Researcher: How does a nanobody grip a surface that is mostly acidic but has a greasy patch beside it? Positive charge should suit the acids, yet the patch wants hydrophobic side chains, and exposed helix ends and loops offer backbone groups to hydrogen-bond. The target is a YdhG-like domain-containing protein from Bacteroidota.

Target sequence: MKPAEAYILSKPEPFKSVLLELQVLIAHTAPEAELLYKWNLPFYYLNGKMFCFLNFRKRFVDLSFVYGTDLNDPEGHLVAGEGRKRLRSLRYKGVEDIDAEVIIYFLEQLRKICRG

Starting nanobody: QVQLVESGGGSVQAGGSLRLSCAASGNTRKVLLMGWFRQGPGKEREGVASIITVLGRIYYTDSVKGRFTISQDNAKNTIYLQMNSLKPEDTAMYFCAGREGSRGGYLLPSRYKYWGRGTQVTVSS

Folding the sequences together gives this model.
Amino acid sequence: MKPAEAYILSKPEPFKSVLLELQVLIAHTAPEAELLYKWNLPFYYLNGKMFCFLNFRKRFVDLSFVYGTDLNDPEGHLVAGEGRKRLRSLRYKGVEDIDAEVIIYFLEQLRKICRG
Amino acid sequence: QVQLVESGGGSVQAGGSLRLSCAASGNTRKVLLMGWFRQGPGKEREGVASIITVLGRIYYTDSVKGRFTISQDNAKNTIYLQMNSLKPEDTAMYFCAGREGSRGGYLLPSRYKYWGRGTQVTVSS
Repeated sequence: MKPAEAYILSKPEPFKSVLLELQVLIAHTAPEAELLYKWNLPFYYLNGKMFCFLNFRKRFVDLSFVYGTDLNDPEGHLVAGEGRKRLRSLRYKGVEDIDAEVIIYFLEQLRKICRG
Repeated sequence: QVQLVESGGGSVQAGGSLRLSCAASGNTRKVLLMGWFRQGPGKEREGVASIITVLGRIYYTDSVKGRFTISQDNAKNTIYLQMNSLKPEDTAMYFCAGREGSRGGYLLPSRYKYWGRGTQVTVSS
């Protein structure tokens, strides 16, 4: 079992299910992205650039965008939290909080940034 | 523009089975939730089953649980409804529907944007 997959499968519900659905959405939107285990977290890489990563934060799951400040967010979905300068996140407490349309919107922007 | 085309309707004896298909074409990438709805004689349109296509998460109305199965073939942009143990009360016009958003209201007709023309299912006793 790959370390990133072991990380995801080791988390308690409802957060394991959230992580699994996020993994599906990332693979759907950016199938060329490579999933690696870095700094004890599942990181996705595209063209050698850090694309996004998954982070279990005890009470929620973060889908974090490394180039978060470069993303167009007119409706204000992204959170910076904890004084972070460049990272932006979408936060989920359960699968019913997942809005696939919103996630795909940001992943497509990030995919363009990382390709080119 | 998204087009939805249902097929597989017909007449069957009670206890029988039918399989409905719905082929989607056009700008289908934006369709995140697809489902089956039905309208019986003198009744309002009601949700039967739906699927979040990219995630595979499925919802059923209570009256069909254990008898009906929604499935998909993403390579063909097609969803299916396998209907087993059919009853006369399942008689209805069955519609395929699709929508862009994936959150909430999974079986509510008002939340769906794209609709097929429907296929008739008639179950005789």

Modeller: Numbering runs sequentially along each chain, not by an antibody scheme. Everything here is computed: the structures come from a prediction model, each effect is read from its interface score, and no experiment has confirmed any of it.

In the starting model, binder Arg57 and Arg103 pair with target acids, Glu21 and Glu96 for the first and Asp97 for the second. Binder Val54 and Leu55 cover target Leu25 and its neighbours. Binder Tyr59 and Tyr106 hydrogen-bond to target Glu96. That design is the first template.

Researcher: The first candidate has two substitutions: arginine 29 to asparagine in CDR1 and serine 102 to aspartate in CDR3. Is the pair expected to be affinity-enhancing or affinity-reducing?

Modeller: Expected to be strongly reducing, so the template stays. Arg29 pairs with target Glu108, and the Ser102 side chain hydrogen-bonds to the backbone of target Ala100. The candidate's placement is too uncertain to read new contacts. Together the changes remove a positive charge and add a negative one beside an acidic surface, a likely problem, though the two effects can't be separated.

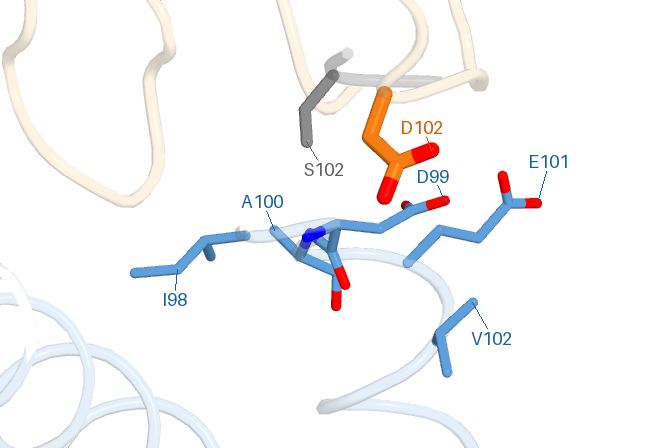
Serine 102 to aspartate near target Asp99, Ala100 and Glu101, laid onto the earlier pose, with the old side chain gray, the new one orange and the target blue. Each close-up shows one of several predicted models, with close polar atoms joined by dashes; some don't hold up in repeat predictions, and the text doesn't count them.

Researcher: What does arginine 57 to lysine, in CDR2, do to the interaction with the target?

Modeller: It is predicted to loosen it greatly, and the template is kept. Arg57 forms salt bridges with target Glu21 and Glu96, hydrogen-bonds to the backbone of Val95 and lies against that residue. Lysine keeps the charge but has fewer hydrogen-bonding groups, which may be why it can't stand in. The model finds no dependable placement for it.

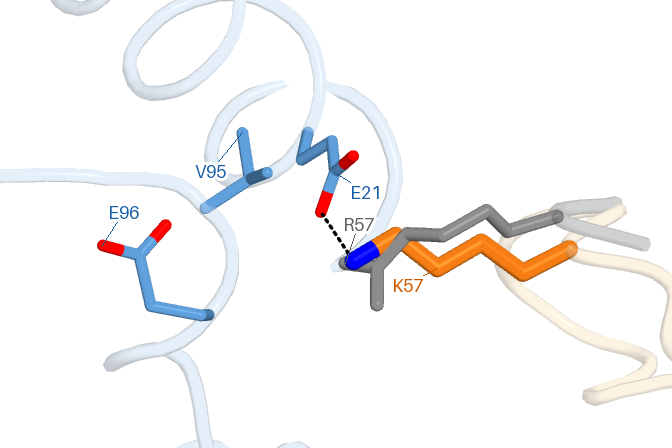
Arginine 57 to lysine, beside target Glu21, Val95 and Glu96.

Researcher: The next candidate combines threonine 28 to valine in CDR1 with isoleucine 52 to glutamate in CDR2. Does it bind better or worse than the template?

Modeller: Worse, by prediction, so it is dropped. Neither original residue has a steady target contact, and the candidate's pose is unreliable. The contacts therefore don't explain the loss.

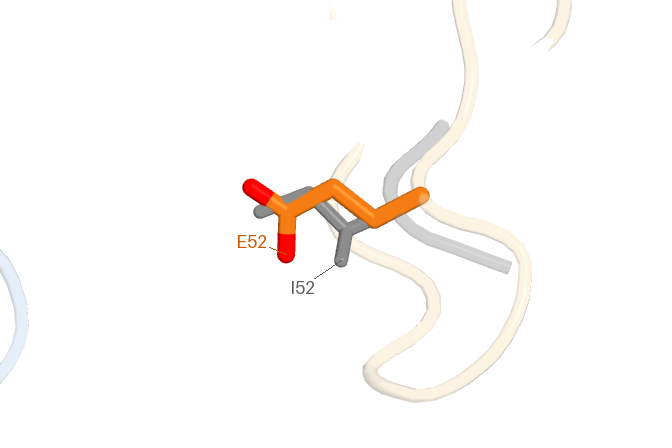
Isoleucine 52 to glutamate, with no target residue close enough to be drawn.

Researcher: Now leucine 32 to isoleucine in CDR1, together with valine 54 to serine in CDR2. Enhancing or reducing?

Modeller: Expected to be strongly reducing; the template is unchanged. Leu32 rests on target Ala100 and Glu101, while Val54 covers Leu25 and His28. Serine is smaller and more polar than valine, so it probably suits the greasy patch less well. How much isoleucine contributes is unknown, and the new pose is unclear.

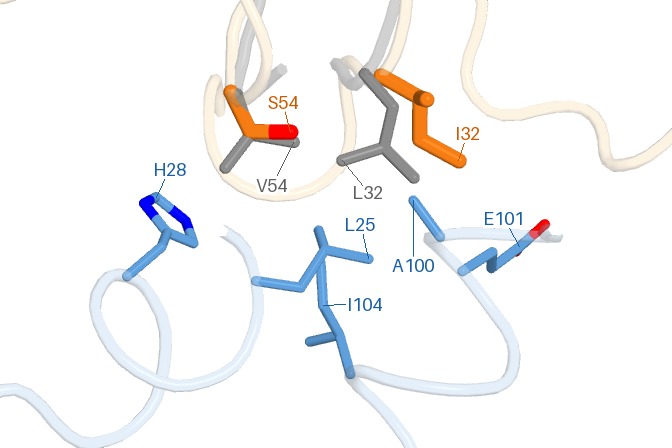
Leucine 32 to isoleucine and valine 54 to serine near target Leu25, His28, Ala100 and Glu101, laid onto the earlier pose.

Researcher: What does arginine 103 to lysine, in CDR3, do to the interaction?

Modeller: It is predicted to tighten it, and this candidate becomes the template. Arg103 has a salt bridge with target Asp97 and a hydrogen bond to the backbone of Glu96. Lys103 shows neither, lying instead against Asp97 and Asp99. The Arg29 pairing with Glu108 also drops out of this model. Counted as contacts, that looks like a loss, so they don't explain the gain. A positive charge does remain among the acids.

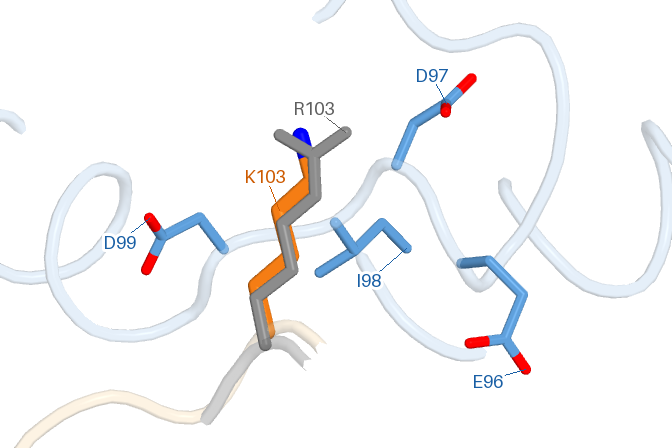
Arginine 103 to lysine, beside target Glu96, Asp97 and Asp99.

Researcher: On that template, leucine 32 to histidine in CDR1 and glycine 101 to asparagine in CDR3. Better or worse?

Modeller: Much better, by prediction, and both substitutions are carried forward. His32 covers the same target residues as Leu32 did, Ala100 and Glu101. Asn101 now rests against Glu101, where glycine has almost no contact. Two more polar side chains may suit the edge of this acidic surface, but the pair shares the credit.

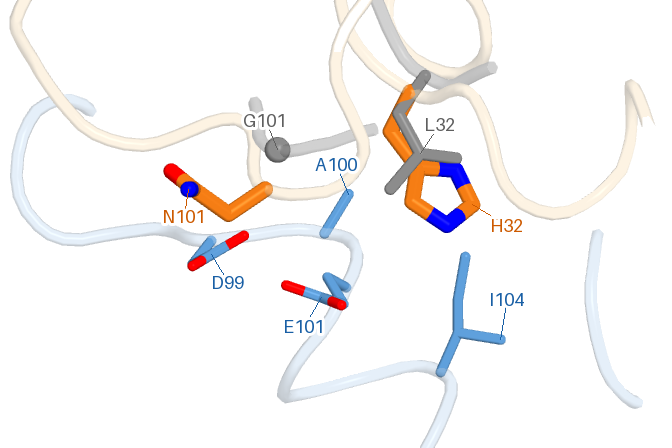
Leucine 32 to histidine and glycine 101 to asparagine, around target Asp99, Ala100 and Glu101.

Researcher: Next, leucine 55 to isoleucine in CDR2 with tyrosine 106 to phenylalanine in CDR3. Enhancing or reducing?

Modeller: Expected to be strongly reducing; the template holds. Leu55 fills a patch formed by target Glu21, Val24 and Leu25. Tyr106 both hydrogen-bonds to Glu96 and lies against it. Phenylalanine keeps the ring but lacks the hydroxyl, so losing that hydrogen bond is a plausible part of the cost. The uncertain pose leaves the shares unresolved.

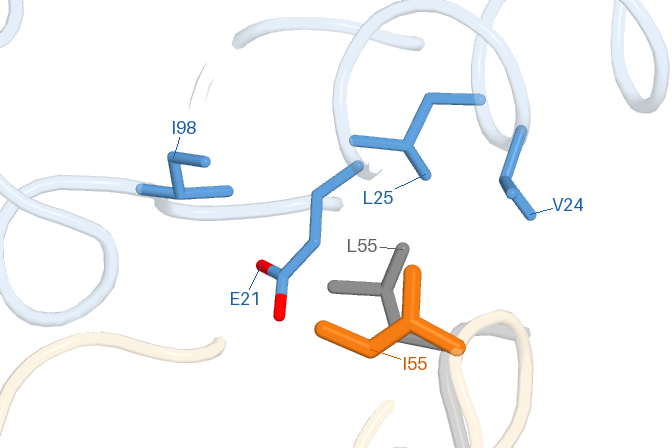
Leucine 55 to isoleucine near target Glu21, Val24 and Leu25, laid onto the earlier pose.

Researcher: What do histidine 32 to leucine and glutamate 100 to phenylalanine, the latter in CDR3, do together?

Modeller: They are predicted to loosen the interaction greatly, so neither is kept. The first restores the original leucine. The second removes a negative charge that sits close to target Glu101, which might have been expected to help. Any such relief doesn't rescue the pair, and without a trustworthy pose the contacts can't say why.

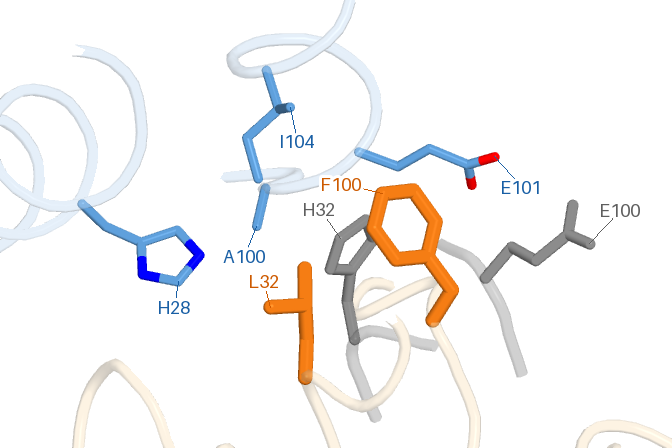
Histidine 32 to leucine and glutamate 100 to phenylalanine, near target His28, Ala100 and Glu101.

Researcher: Histidine 32 to isoleucine with arginine 57 to phenylalanine: better or worse than the template?

Modeller: Worse, by prediction, and the template stays. The binder settles into a different pose. Ile32 has no steady contact, and Phe57 lies on target Val24, Leu25 and His28. It gains greasy contact but gives up the Arg57 salt bridge with Glu21 and the hydrogen bond to Val95's backbone. Losing that charge is a likely cost, though the shifted pose and the second substitution blur it.

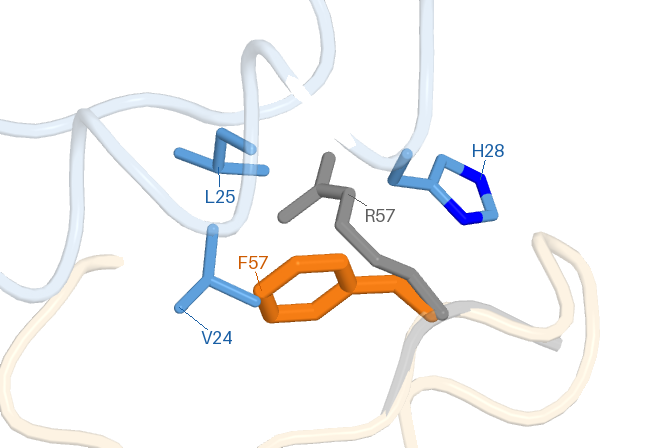
Arginine 57 to phenylalanine against target Val24, Leu25 and His28, with the old binder laid onto the new pose.

Researcher: Arginine 29 to leucine with tyrosine 106 to lysine. Enhancing or reducing?

Modeller: Expected to be reducing; not adopted. Leu29 loses the salt bridge with target Glu108, which is present in this template. Lys106 gains one with Glu96 but gives up tyrosine's hydrogen bond and ring contact there. The new charge pairing evidently doesn't make up for the combined losses.

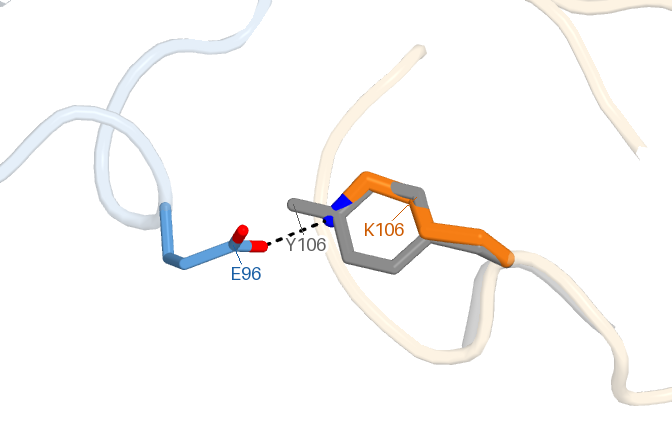
Tyrosine 106 to lysine, beside target Glu96.

Researcher: What does tyrosine 59 to arginine, in CDR2, do on its own?

Modeller: It is predicted to loosen the interaction, so Tyr59 remains. The tyrosine hydrogen-bonds to target Glu96 and lies against it; Arg59 forms a salt bridge with the same residue. Since this is a single substitution, the inference is cleaner: here an aromatic ring with a hydroxyl seems to serve better than a full positive charge.

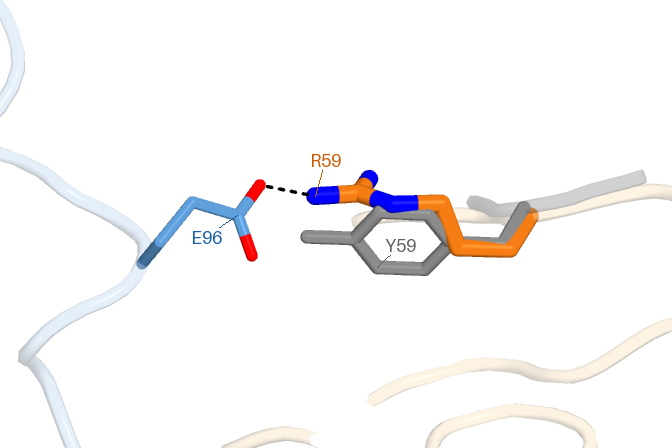
Tyrosine 59 to arginine, beside target Glu96.

Researcher: Histidine 32 to aspartate with tyrosine 59 to tryptophan. Better or worse?

Modeller: Much worse, by prediction; the template is unchanged. Asp32 would put a negative charge near target Glu101, a probable source of repulsion. Trp59 keeps an aromatic ring but lacks tyrosine's hydroxyl. The pose is unresolved, so the blame can't be divided.

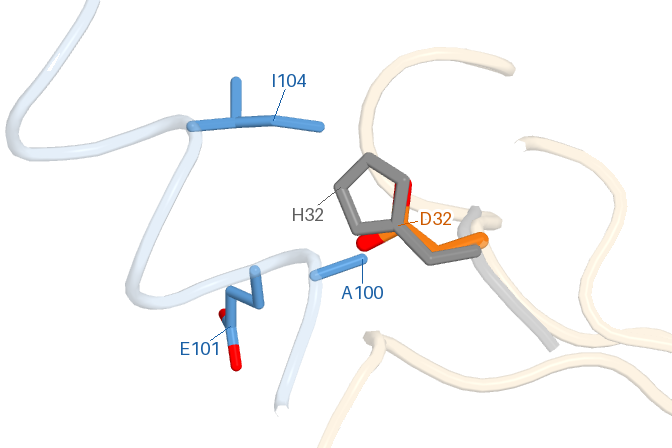
Histidine 32 to aspartate near target Ala100 and Glu101, laid onto the earlier pose.

Researcher: Is arginine 29 to lysine expected to enhance or reduce affinity?

Modeller: Expected to be neither, so the template keeps its arginine. The salt bridge with target Glu108 disappears and Lys29 finds no steady partner, yet the prediction hardly moves. That pairing probably contributes little.

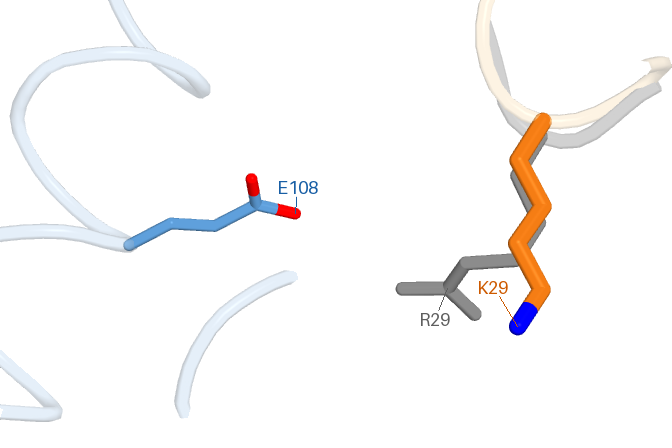
Arginine 29 to lysine, near target Glu108.

Researcher: And asparagine 101 to serine?

Modeller: Nothing notable; the interaction is predicted to hold, and Asn101 stays. The shorter serine has only marginal contact with target Glu101, so asparagine's fuller contact there seems to matter little.

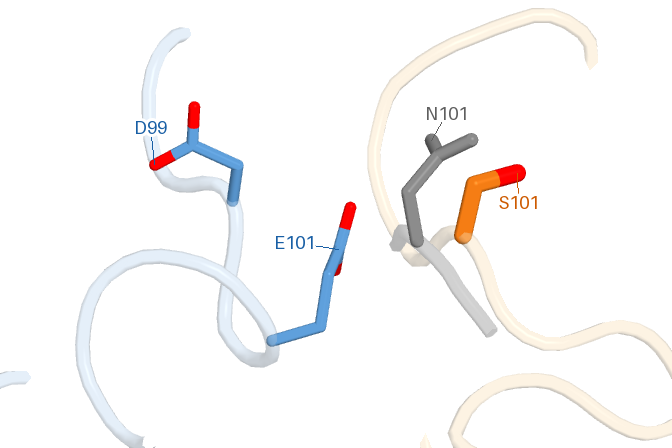
Asparagine 101 to serine, near target Asp99 and Glu101.

Researcher: Does histidine 32 to lysine leave the binder better or worse off?

Modeller: Much worse, by prediction; His32 stays. Lysine brings positive charge towards target Glu101, but it lacks histidine's flat aromatic ring, which may be what suits Ala100 and Glu101. The model can't place this candidate reliably.

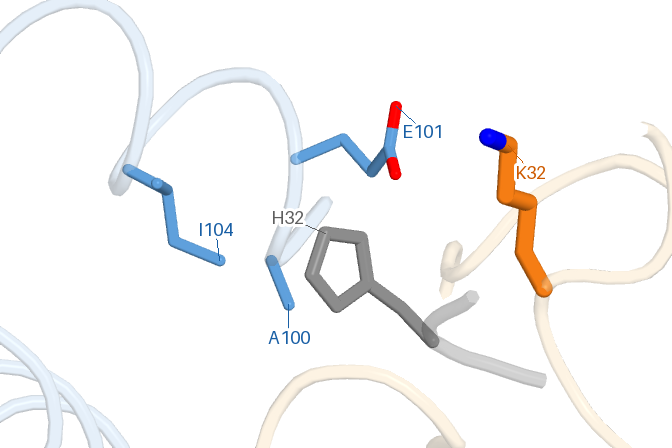
Histidine 32 to lysine, near target Ala100 and Glu101.

Researcher: Serine 102 to lysine: enhancing or reducing?

Modeller: Expected to be strongly reducing, and the template stands. Ser102 hydrogen-bonds through its own backbone to target Asp99 and through its side chain to the backbone of Ala100. Lysine is far bulkier, which may disturb this close fit, although its pose is too unsure to confirm that.

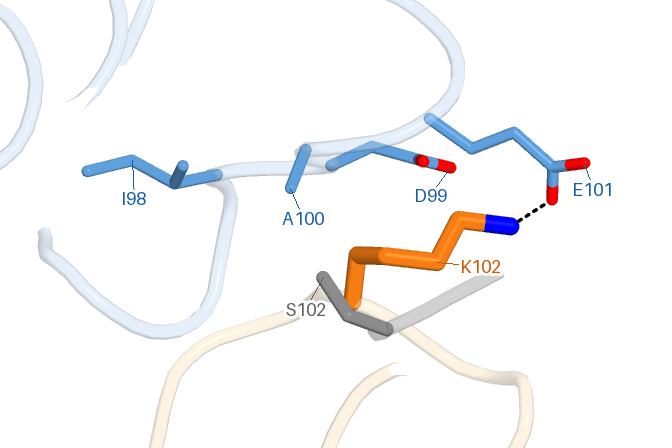
Serine 102 to lysine, around target Asp99, Ala100 and Glu101.

Researcher: Which design is the overall best, then?

Modeller: The template carrying His32, Asn101 and Lys103, predicted to bind far better than the starting design.

Final design: QVQLVESGGGSVQAGGSLRLSCAASGNTRKVHLMGWFRQGPGKEREGVASIITVLGRIYYTDSVKGRFTISQDNAKNTIYLQMNSLKPEDTAMYFCAGRENSKGGYLLPSRYKYWGRGTQVTVSS

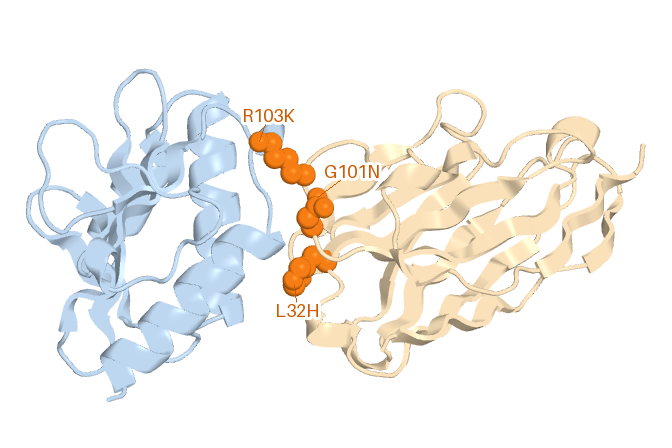
The whole final complex, with the target pale blue, the binder pale orange and the substituted side chains as orange spheres.

Researcher: What does this target want from a binder?

Modeller: The predictions favor five things.

First, arginine at 57, reaching target Glu21 and the backbone of Val95. Lysine alone fails there, and phenylalanine fares worse in a pair.

Second, tyrosine at 59 and 106, giving both a ring and a hydrogen bond at Glu96. Swapping Tyr59 for arginine costs affinity in the model; the evidence at 106 comes only from pairs.

Third, histidine at 32 over Ala100 and Glu101. Lysine fails alone, while leucine, isoleucine and aspartate fail in company.

Fourth, a small serine at 102, close to the Asp99 and Ala100 backbone. Lysine fails alone and aspartate in a pair.

Fifth, hydrophobic Val54 and Leu55 on the patch around Leu25, though both were tested only in pairs.

Lysine suits 103 better than arginine, for reasons the contacts don't show. Positions 29 and 101 look more tolerant: lysine and serine, respectively, change little. What to avoid is trading a well-fitted side chain for bare positive charge just because the surface is acidic, or adding negative charge beside it.